Designing a minibinder against a DUF3347 domain-containing protein

The target is a DUF3347 domain-containing protein from Bacteroidota.

Target sequence: MKLFNLLFATTFLVLASCNNNKNKAAVNPDQPKTEVKKEAATDTHEHEEDKGPVTLDNGKKWKANPETLTGINKMIQLTQDGLANKMSAATLKGSLETEFQTIFDKCTMTGEAHNQLHHFLIPLKGLLEKINTNAENTIVLTEMKTYLDTFKNYFD

Starting binder sequence: QRRDRRRQRQRQRQQQRQRFRRQMQQVRRRFQQFRRQLRQQFQRQQQNLTPQQRRRNRRQFQRQFQQLQQQQREQQRKVRMDFRFNLWQLR

Folding the sequences together gives this model.
């Protein structure tokens, strides 16, 4: 459902003007867990691993493989570089997507540590999707930096 | 119980593959339509223009066409990322 409709409609109208040059539809918006969940919470059917925010292992941090730690640090540096205007938004989003994908491609964590990494990565993926390659992204990148900085509170 | 969870995950993976195929097809169709409409607009605009105006219009069309191709690649990357991430969650 949702859509890219708003984005495309806006872009299309701009093209029709010769001038030039987002918005989708589905549903919701999403502050992930707090509000949208109210309504459709029951059935994401696909998993119990999507259950909630990151937690600690009885007060201890989860052990992460070195590639995950490196990947998070690379995303932190890329986000800082984006906030300092050191690269285009398109290059930044592509580089962040590459590092994000590398984290789960090379993840060797198992069991609950793996599940907790899922919990951490879901909001990060949402922030990554909000990066607009045709606009300025200070608000999103600030949120992303803040979120990424919490990784060390849960994993080591 | 363990056998049932494996079958459920297998069904979920198949659902993710079907969703991926539909989403990629939707992206391809949408951008094919956008490019077709842009070409039709370009052709109509070329009528009644001086040669200098036609050259400017062609350069603008080429930029807009390249922007559509780039936008399609971005959406395809998102669809692929979503697919790989969702499969990783089912592991």
């Amino acid at each position: 459902m949702k859509l890219f409709n708003l984005l495309f409609a806006t872009t299309f109208l701009v093209l029709a003007s010769c001038n030039n040059n987002k918005n989708k539809a589905a549903v919701n918006p999403d502050q992930p867990k707090t509000e949208v969940k109210k309504e459709a919470a029951t059935d994401t059917h696909e998993h119990e691993e999507d259950k909630g925010p990151v937690t600690l292992d009885n007060g201890k941090k989860w052990k992460a493989n070195p590639e995950t730690l490196t990947g998070i640090n690379k995303m932190i540096q890329l986000t800082q570089d984006g906030l300092a205007n050191k690269m285009s938004a398109a290059t930044l989003k592509g580089s962040l997507e590459t590092e994000f994908q590398t984290i789960f491609d090379k993840c060797t964590m198992t069991g609950e540590a793996h599940n907790q990494l899922h919990h951490f990565l879901i909001p990060l993926k949402g922030l990554l999707e909000k990066i607009n390659t045709n606009a300025e992204n200070t608000i999103v990148l600030t949120e992303m930096k803040t979120y990424l900085d919490t990784f060390k509170n849960y994993f080591d | 119980q363990r056998r049932d969870r494996r079958r459920q995950r297998q069904r979920q993976r198949q659902q993710q593959r079907q969703r991926f195929r539909r989403q990629m097809q939707q992206v391809r169709r949408r951008f094919q339509q956008f490019r077709r409409q842009l070409r039709q607009q370009f052709q109509r605009q070329q009528q009644n223009l001086t040669p200098q105006q036609r050259r400017r219009n062609r350069r603008q069309f080429q930029r807009q066409f390249q922007q559509l191709q780039q936008q399609q690649r971005e959406q395809q990357r998102k669809v692929r990322m979503d697919f790989r991430f969702n499969l990783w969650q089912l592991r």

Every structure and effect described here is a computed prediction, with no binding measurements behind it.

The first design, R30A/Q45I/D82L, is predicted to impair binding relative to the starting binder, our initial reference. Binder positions 30 and 45, on the first helix, contribute little contact before or after. On the second helix, D82 forms a salt bridge with target K125, despite lying near the like-charged E129. Leucine only grazes that lysine, so the lost charge pair is the likeliest cost.

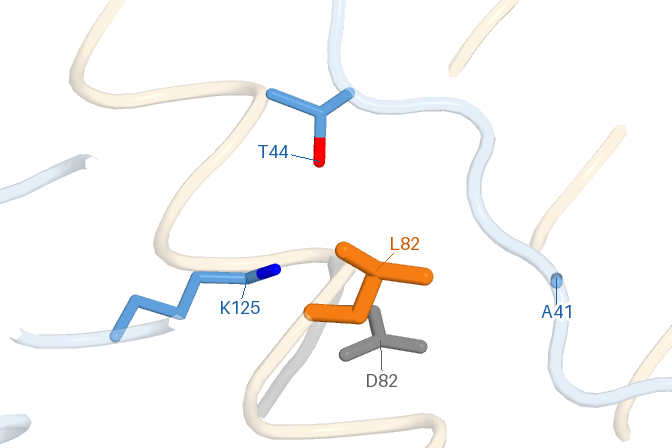
D82L with target A41, T44 and K125, the old binder overlaid on the new pose; old side chains are gray, new ones orange and target residues blue. Only one of the repeated predictions is pictured each time, with dashes for its possible hydrogen bonds; the text follows the consensus of the predictions, so the two can differ.

Q41R/Q71N leaves predicted binding about the same. The binder settles into a different pose, but neither position holds a steady contact in either version.

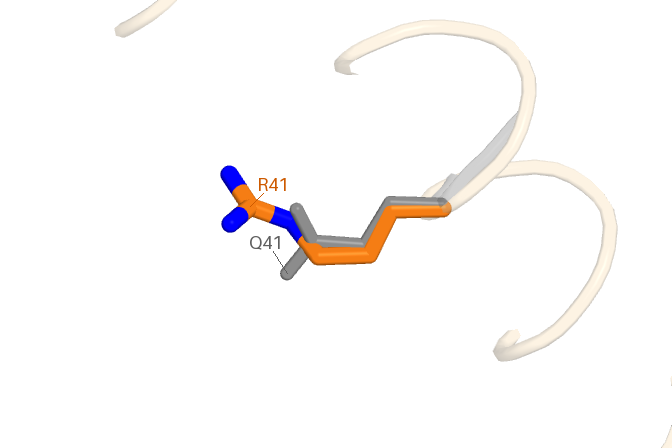
Q41R, with the old binder overlaid on the new pose and no target residue near enough to draw.

Q41N/E74Q also makes little predicted difference. Binder position 41 still has no lasting partner, and position 74 brushes target T133 with or without its charge. The pose shifts, bringing binder R19 and Q23 against target E39 to no evident benefit.

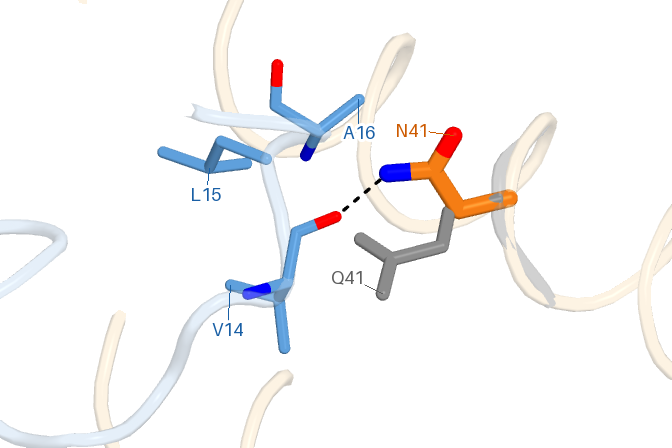
Q41N with target V14, L15 and A16, the old binder overlaid on the new pose.

With Q75D/M81N/Q89M, predicted binding is roughly unchanged. Binder M81 rests against target E97, F100, Q101 and F104, and asparagine trades that packing for a hydrogen bond to Q101. Meanwhile, methionine at 89 extends glutamine's contact with target H118 to D50 and I122. Position 75 makes no steady contact, so a loss at 81 may offset a gain at 89.

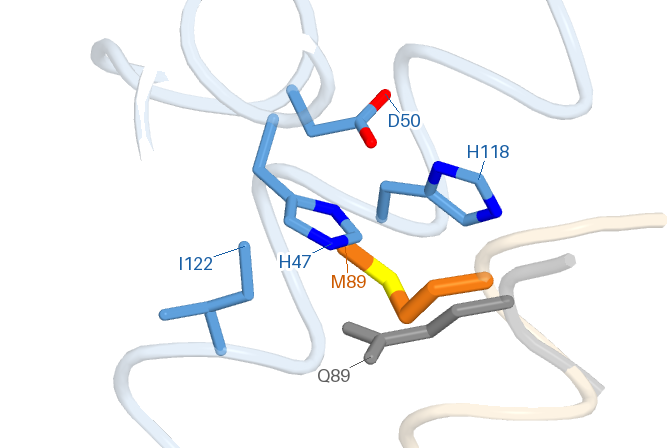
Q89M with target H47, D50, H118 and I122.

Q37H/Q60R/Q67K has no clear effect on predicted binding. None of these side chains engages the target, although a shifted pose lets binder M81 reach target K125 and L128.

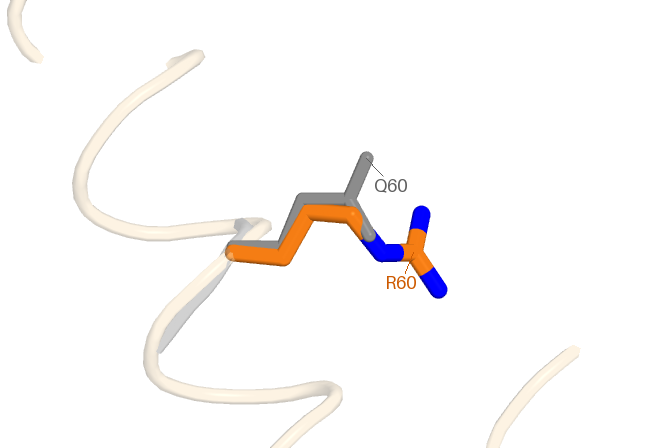
Q60R, with the old binder overlaid on the new pose and no target residue close enough to show.

Q12M/K78P is predicted to impair binding. Binder position 12 loses a faint contact with target H45 and H47, and position 78 loses its salt bridge to target E129. Proline also lacks the backbone NH that helical hydrogen bonding needs, so it may distort the second helix just ahead of the main contact residues.

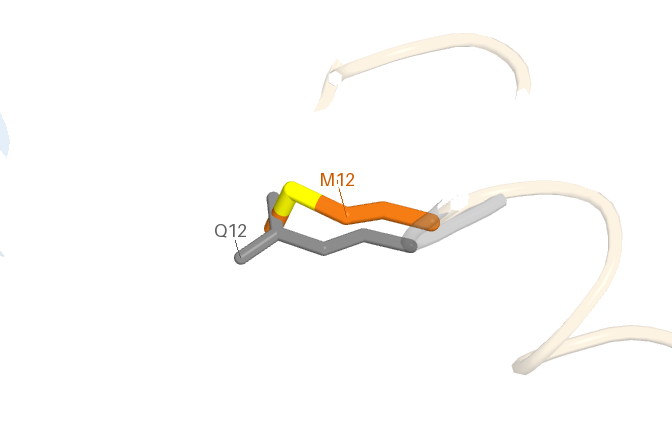
Q12M, with the old binder overlaid on the new pose and no target residue within drawing range.

Q60Y/M81H is predicted to impair binding severely, and no reliable pose emerges. Binder Q60 has no steady partner in the reference, so suspicion falls on position 81. A rigid, polar histidine ring may fit poorly where flexible methionine lies against target F100 and F104, though the tyrosine cannot be ruled out.

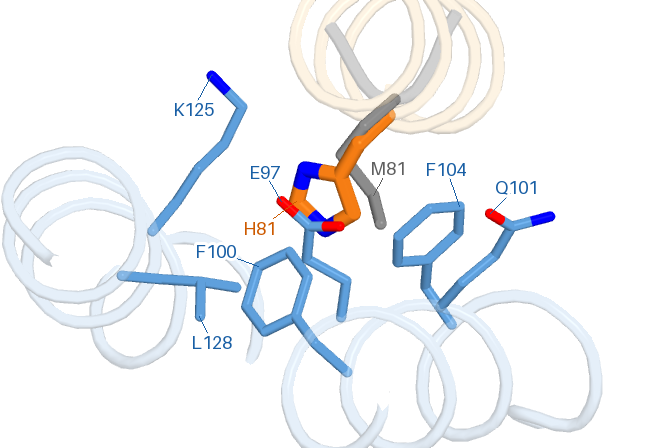
M81H overlaid on the earlier design's pose, with target E97, F100, Q101, F104, K125 and L128.

For Q67E/W88P/Q89V, the prediction is a large impairment of binding, with the binder's placement left uncertain. In the reference, Q67 is free of steady contacts and Q89 meets target H118. Binder W88 nestles among target F104, C107, H114, L117, H118 and L121 and hydrogen-bonds to H114. Proline cannot fill that space, and both it and valine are poor helix formers.

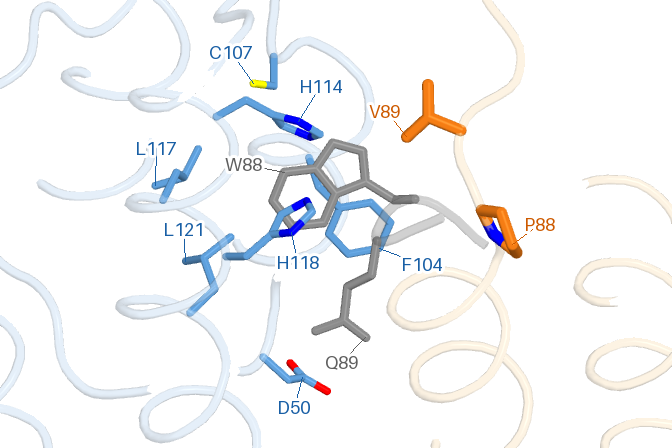
W88P/Q89V overlaid on the earlier design's pose, with target D50, F104, C107, H114, L117, H118 and L121.

E74N/K78H/F85Y is likewise predicted to impair binding greatly and yields no dependable complex. It alters binder E74's light touch on target T133, the K78 salt bridge, and F85, which sits among target F100, F104, L121, I122 and K125. Tyrosine would push a hydroxyl into that largely nonpolar site, a plausible cost that this design does not isolate.

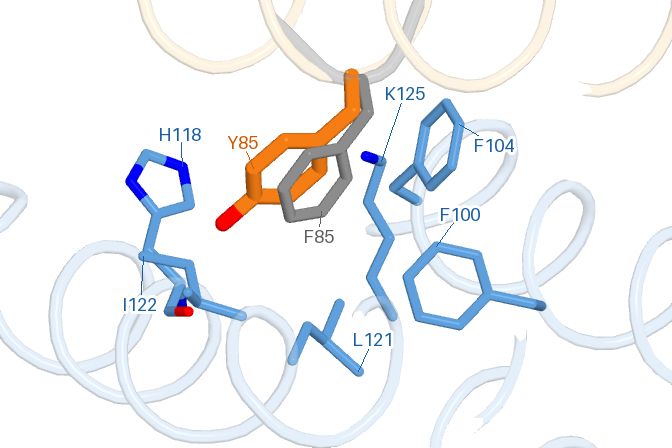
F85Y overlaid on the earlier design's pose, with target F100, F104, H118, L121, I122 and K125.

F34Q/Q89L is predicted to improve binding and becomes the reference. Binder position 34 has no steady contact either way. Leucine at 89 keeps target H118 and adds I122, a natural partner for a nonpolar side chain. As the pose shifts, binder W88 gains a hydrogen bond to the backbone of target F104, while M81 retains steady contact only with E97. Leucine offers the clearer explanation, but F34Q may contribute.

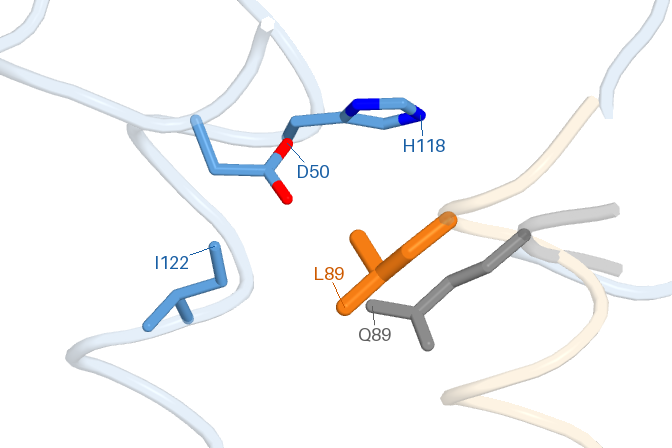
Q89L with target D50, H118 and I122.

Against this new reference, Q67W/M81W/F85V is predicted to impair binding sharply. Binder position 67 remains unengaged. Tryptophan at 81 hydrogen-bonds to the backbone of target E97 and reaches F100, Q101, K125 and L128. However, valine at 85 loses target L121 and I122, and binder R84 comes away from F104. Neither the added bulk nor a new salt bridge from binder R5 to target E49 appears to make up for the shortened side chain at 85.

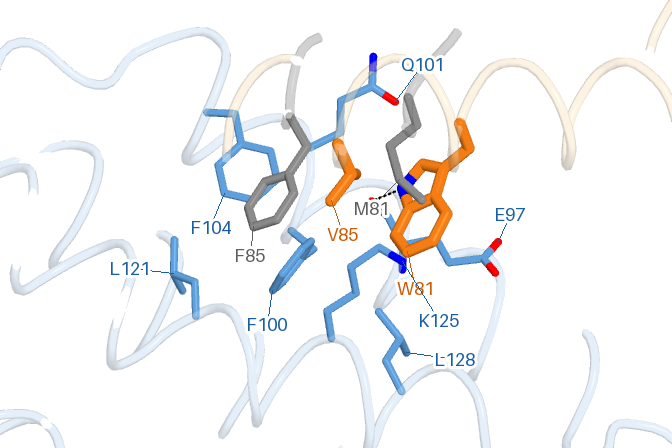
M81W/F85V with target E97, F100, Q101, F104, L121, K125 and L128.

L49M/E74Q/M81R leaves predicted binding about level. Binder position 49, in a loop, has no steady contact, and position 74 loses its slight touch on target T133. Arginine at 81 keeps the contact with target E97 and adds a salt bridge to it, suggesting that this position can accept a flexible, charged side chain with a partner nearby.

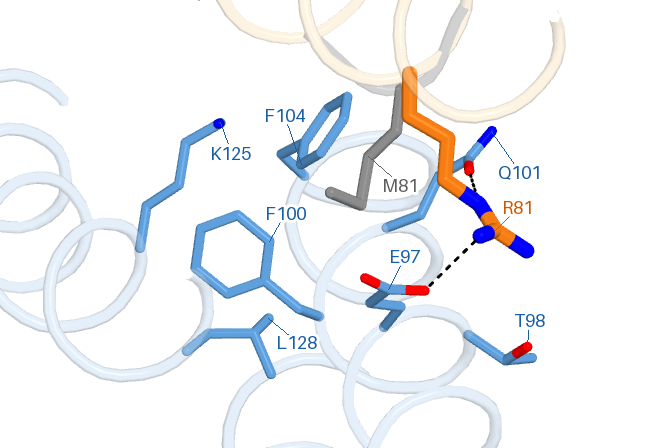
M81R with target E97, T98, F100, Q101, F104, K125 and L128.

M81R/W88S brings a large predicted impairment of binding, with no trustworthy pose. Since the previous design tolerates R81, W88S is the probable cause. Serine is far too small to replace the indole ring between target F104, L117 and L121.

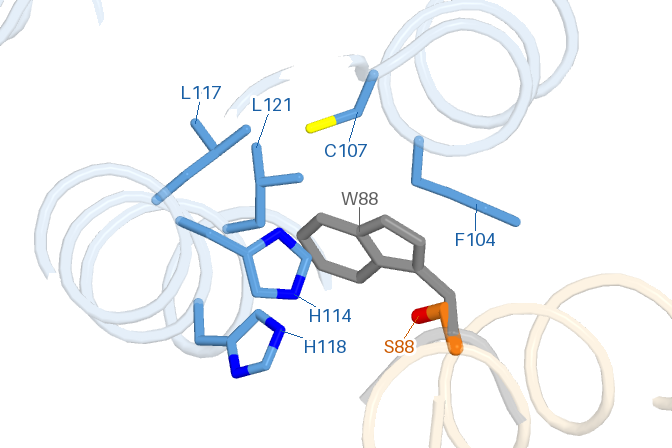
W88S overlaid on the earlier design's pose, with target F104, C107, H114, L117, H118 and L121.

R9A/K78A/M81L is predicted to improve binding, and all three substitutions carry forward into the reference. Binder position 9 makes no steady contact. Leucine at 81 spreads from target E97 across F100, Q101, F104 and K125, which probably suits the two aromatic rings well. The shifted pose also brings binder R19 against target E39 and lets E74 hydrogen-bond to T133. Alanine at 78 gives up the salt bridge to E129 and only skims E97. That bridge therefore seems dispensable here, which makes helix disruption the more convincing reading of K78P.

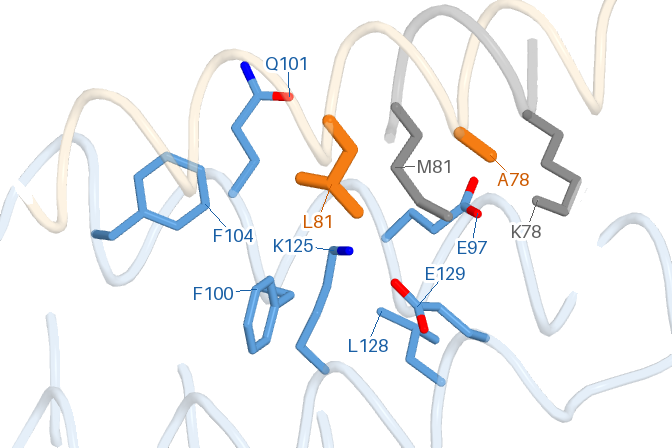
M81L/K78A with target E97, F100, Q101, F104, K125, L128 and E129.

R30L/Q75N produces no clear change in predicted binding. Binder position 30 stays unengaged, position 75 loses a marginal contact with target V27, and R19 slips off target E39. These peripheral contacts appear to matter little.

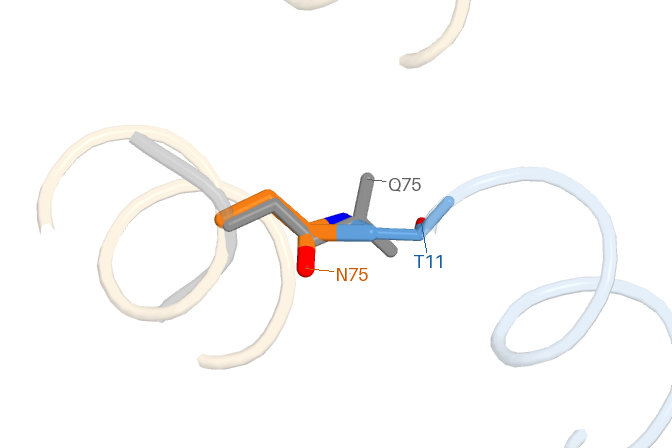
Q75N with target T11, the old binder overlaid on the new pose.

The best design overall carries R9A/F34Q/K78A/M81L/Q89L. It is predicted to bind far better than the starting binder, and its interface is modelled with confidence.

Final binder sequence: QRRDRRRQAQRQRQQQRQRFRRQMQQVRRRFQQQRRQLRQQFQRQQQNLTPQQRRRNRRQFQRQFQQLQQQQREQQRAVRLDFRFNLWLLR

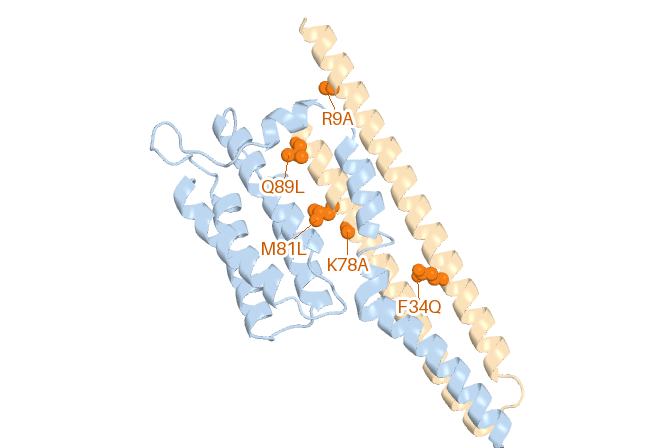
The final complex, with the target pale blue, the binder pale orange and side chains that differ from the start as orange spheres.

The predictions favor a binder whose second helix ends in a nonpolar face, laid against the target's F100, F104, L117, L121 and I122. Binder W88 and F85 appear to carry the interface, with the large indole supplying packing and a hydrogen bond, and the plain phenyl ring reaching L121 and I122. Leucine is favored on either side, at 81 against F100 and F104 and at 89 against H118 and I122, although each arrives alongside other substitutions.

Around that core, the favored design keeps an acidic residue at binder position 82 for target K125, R84 against Q101 and F104, and E74 hydrogen-bonded to T133. Farther out, binder R19 pairs with target D43, while N57 and Q64 meet F8 and L15, though none of these three is tested by substitution. The predictions argue against shrinking binder positions 85 or 88, adding a hydroxyl at 85, placing histidine or tryptophan at 81, removing the charge at 82, or putting proline in the second helix, with the caveat that each is seen only in combination with other changes.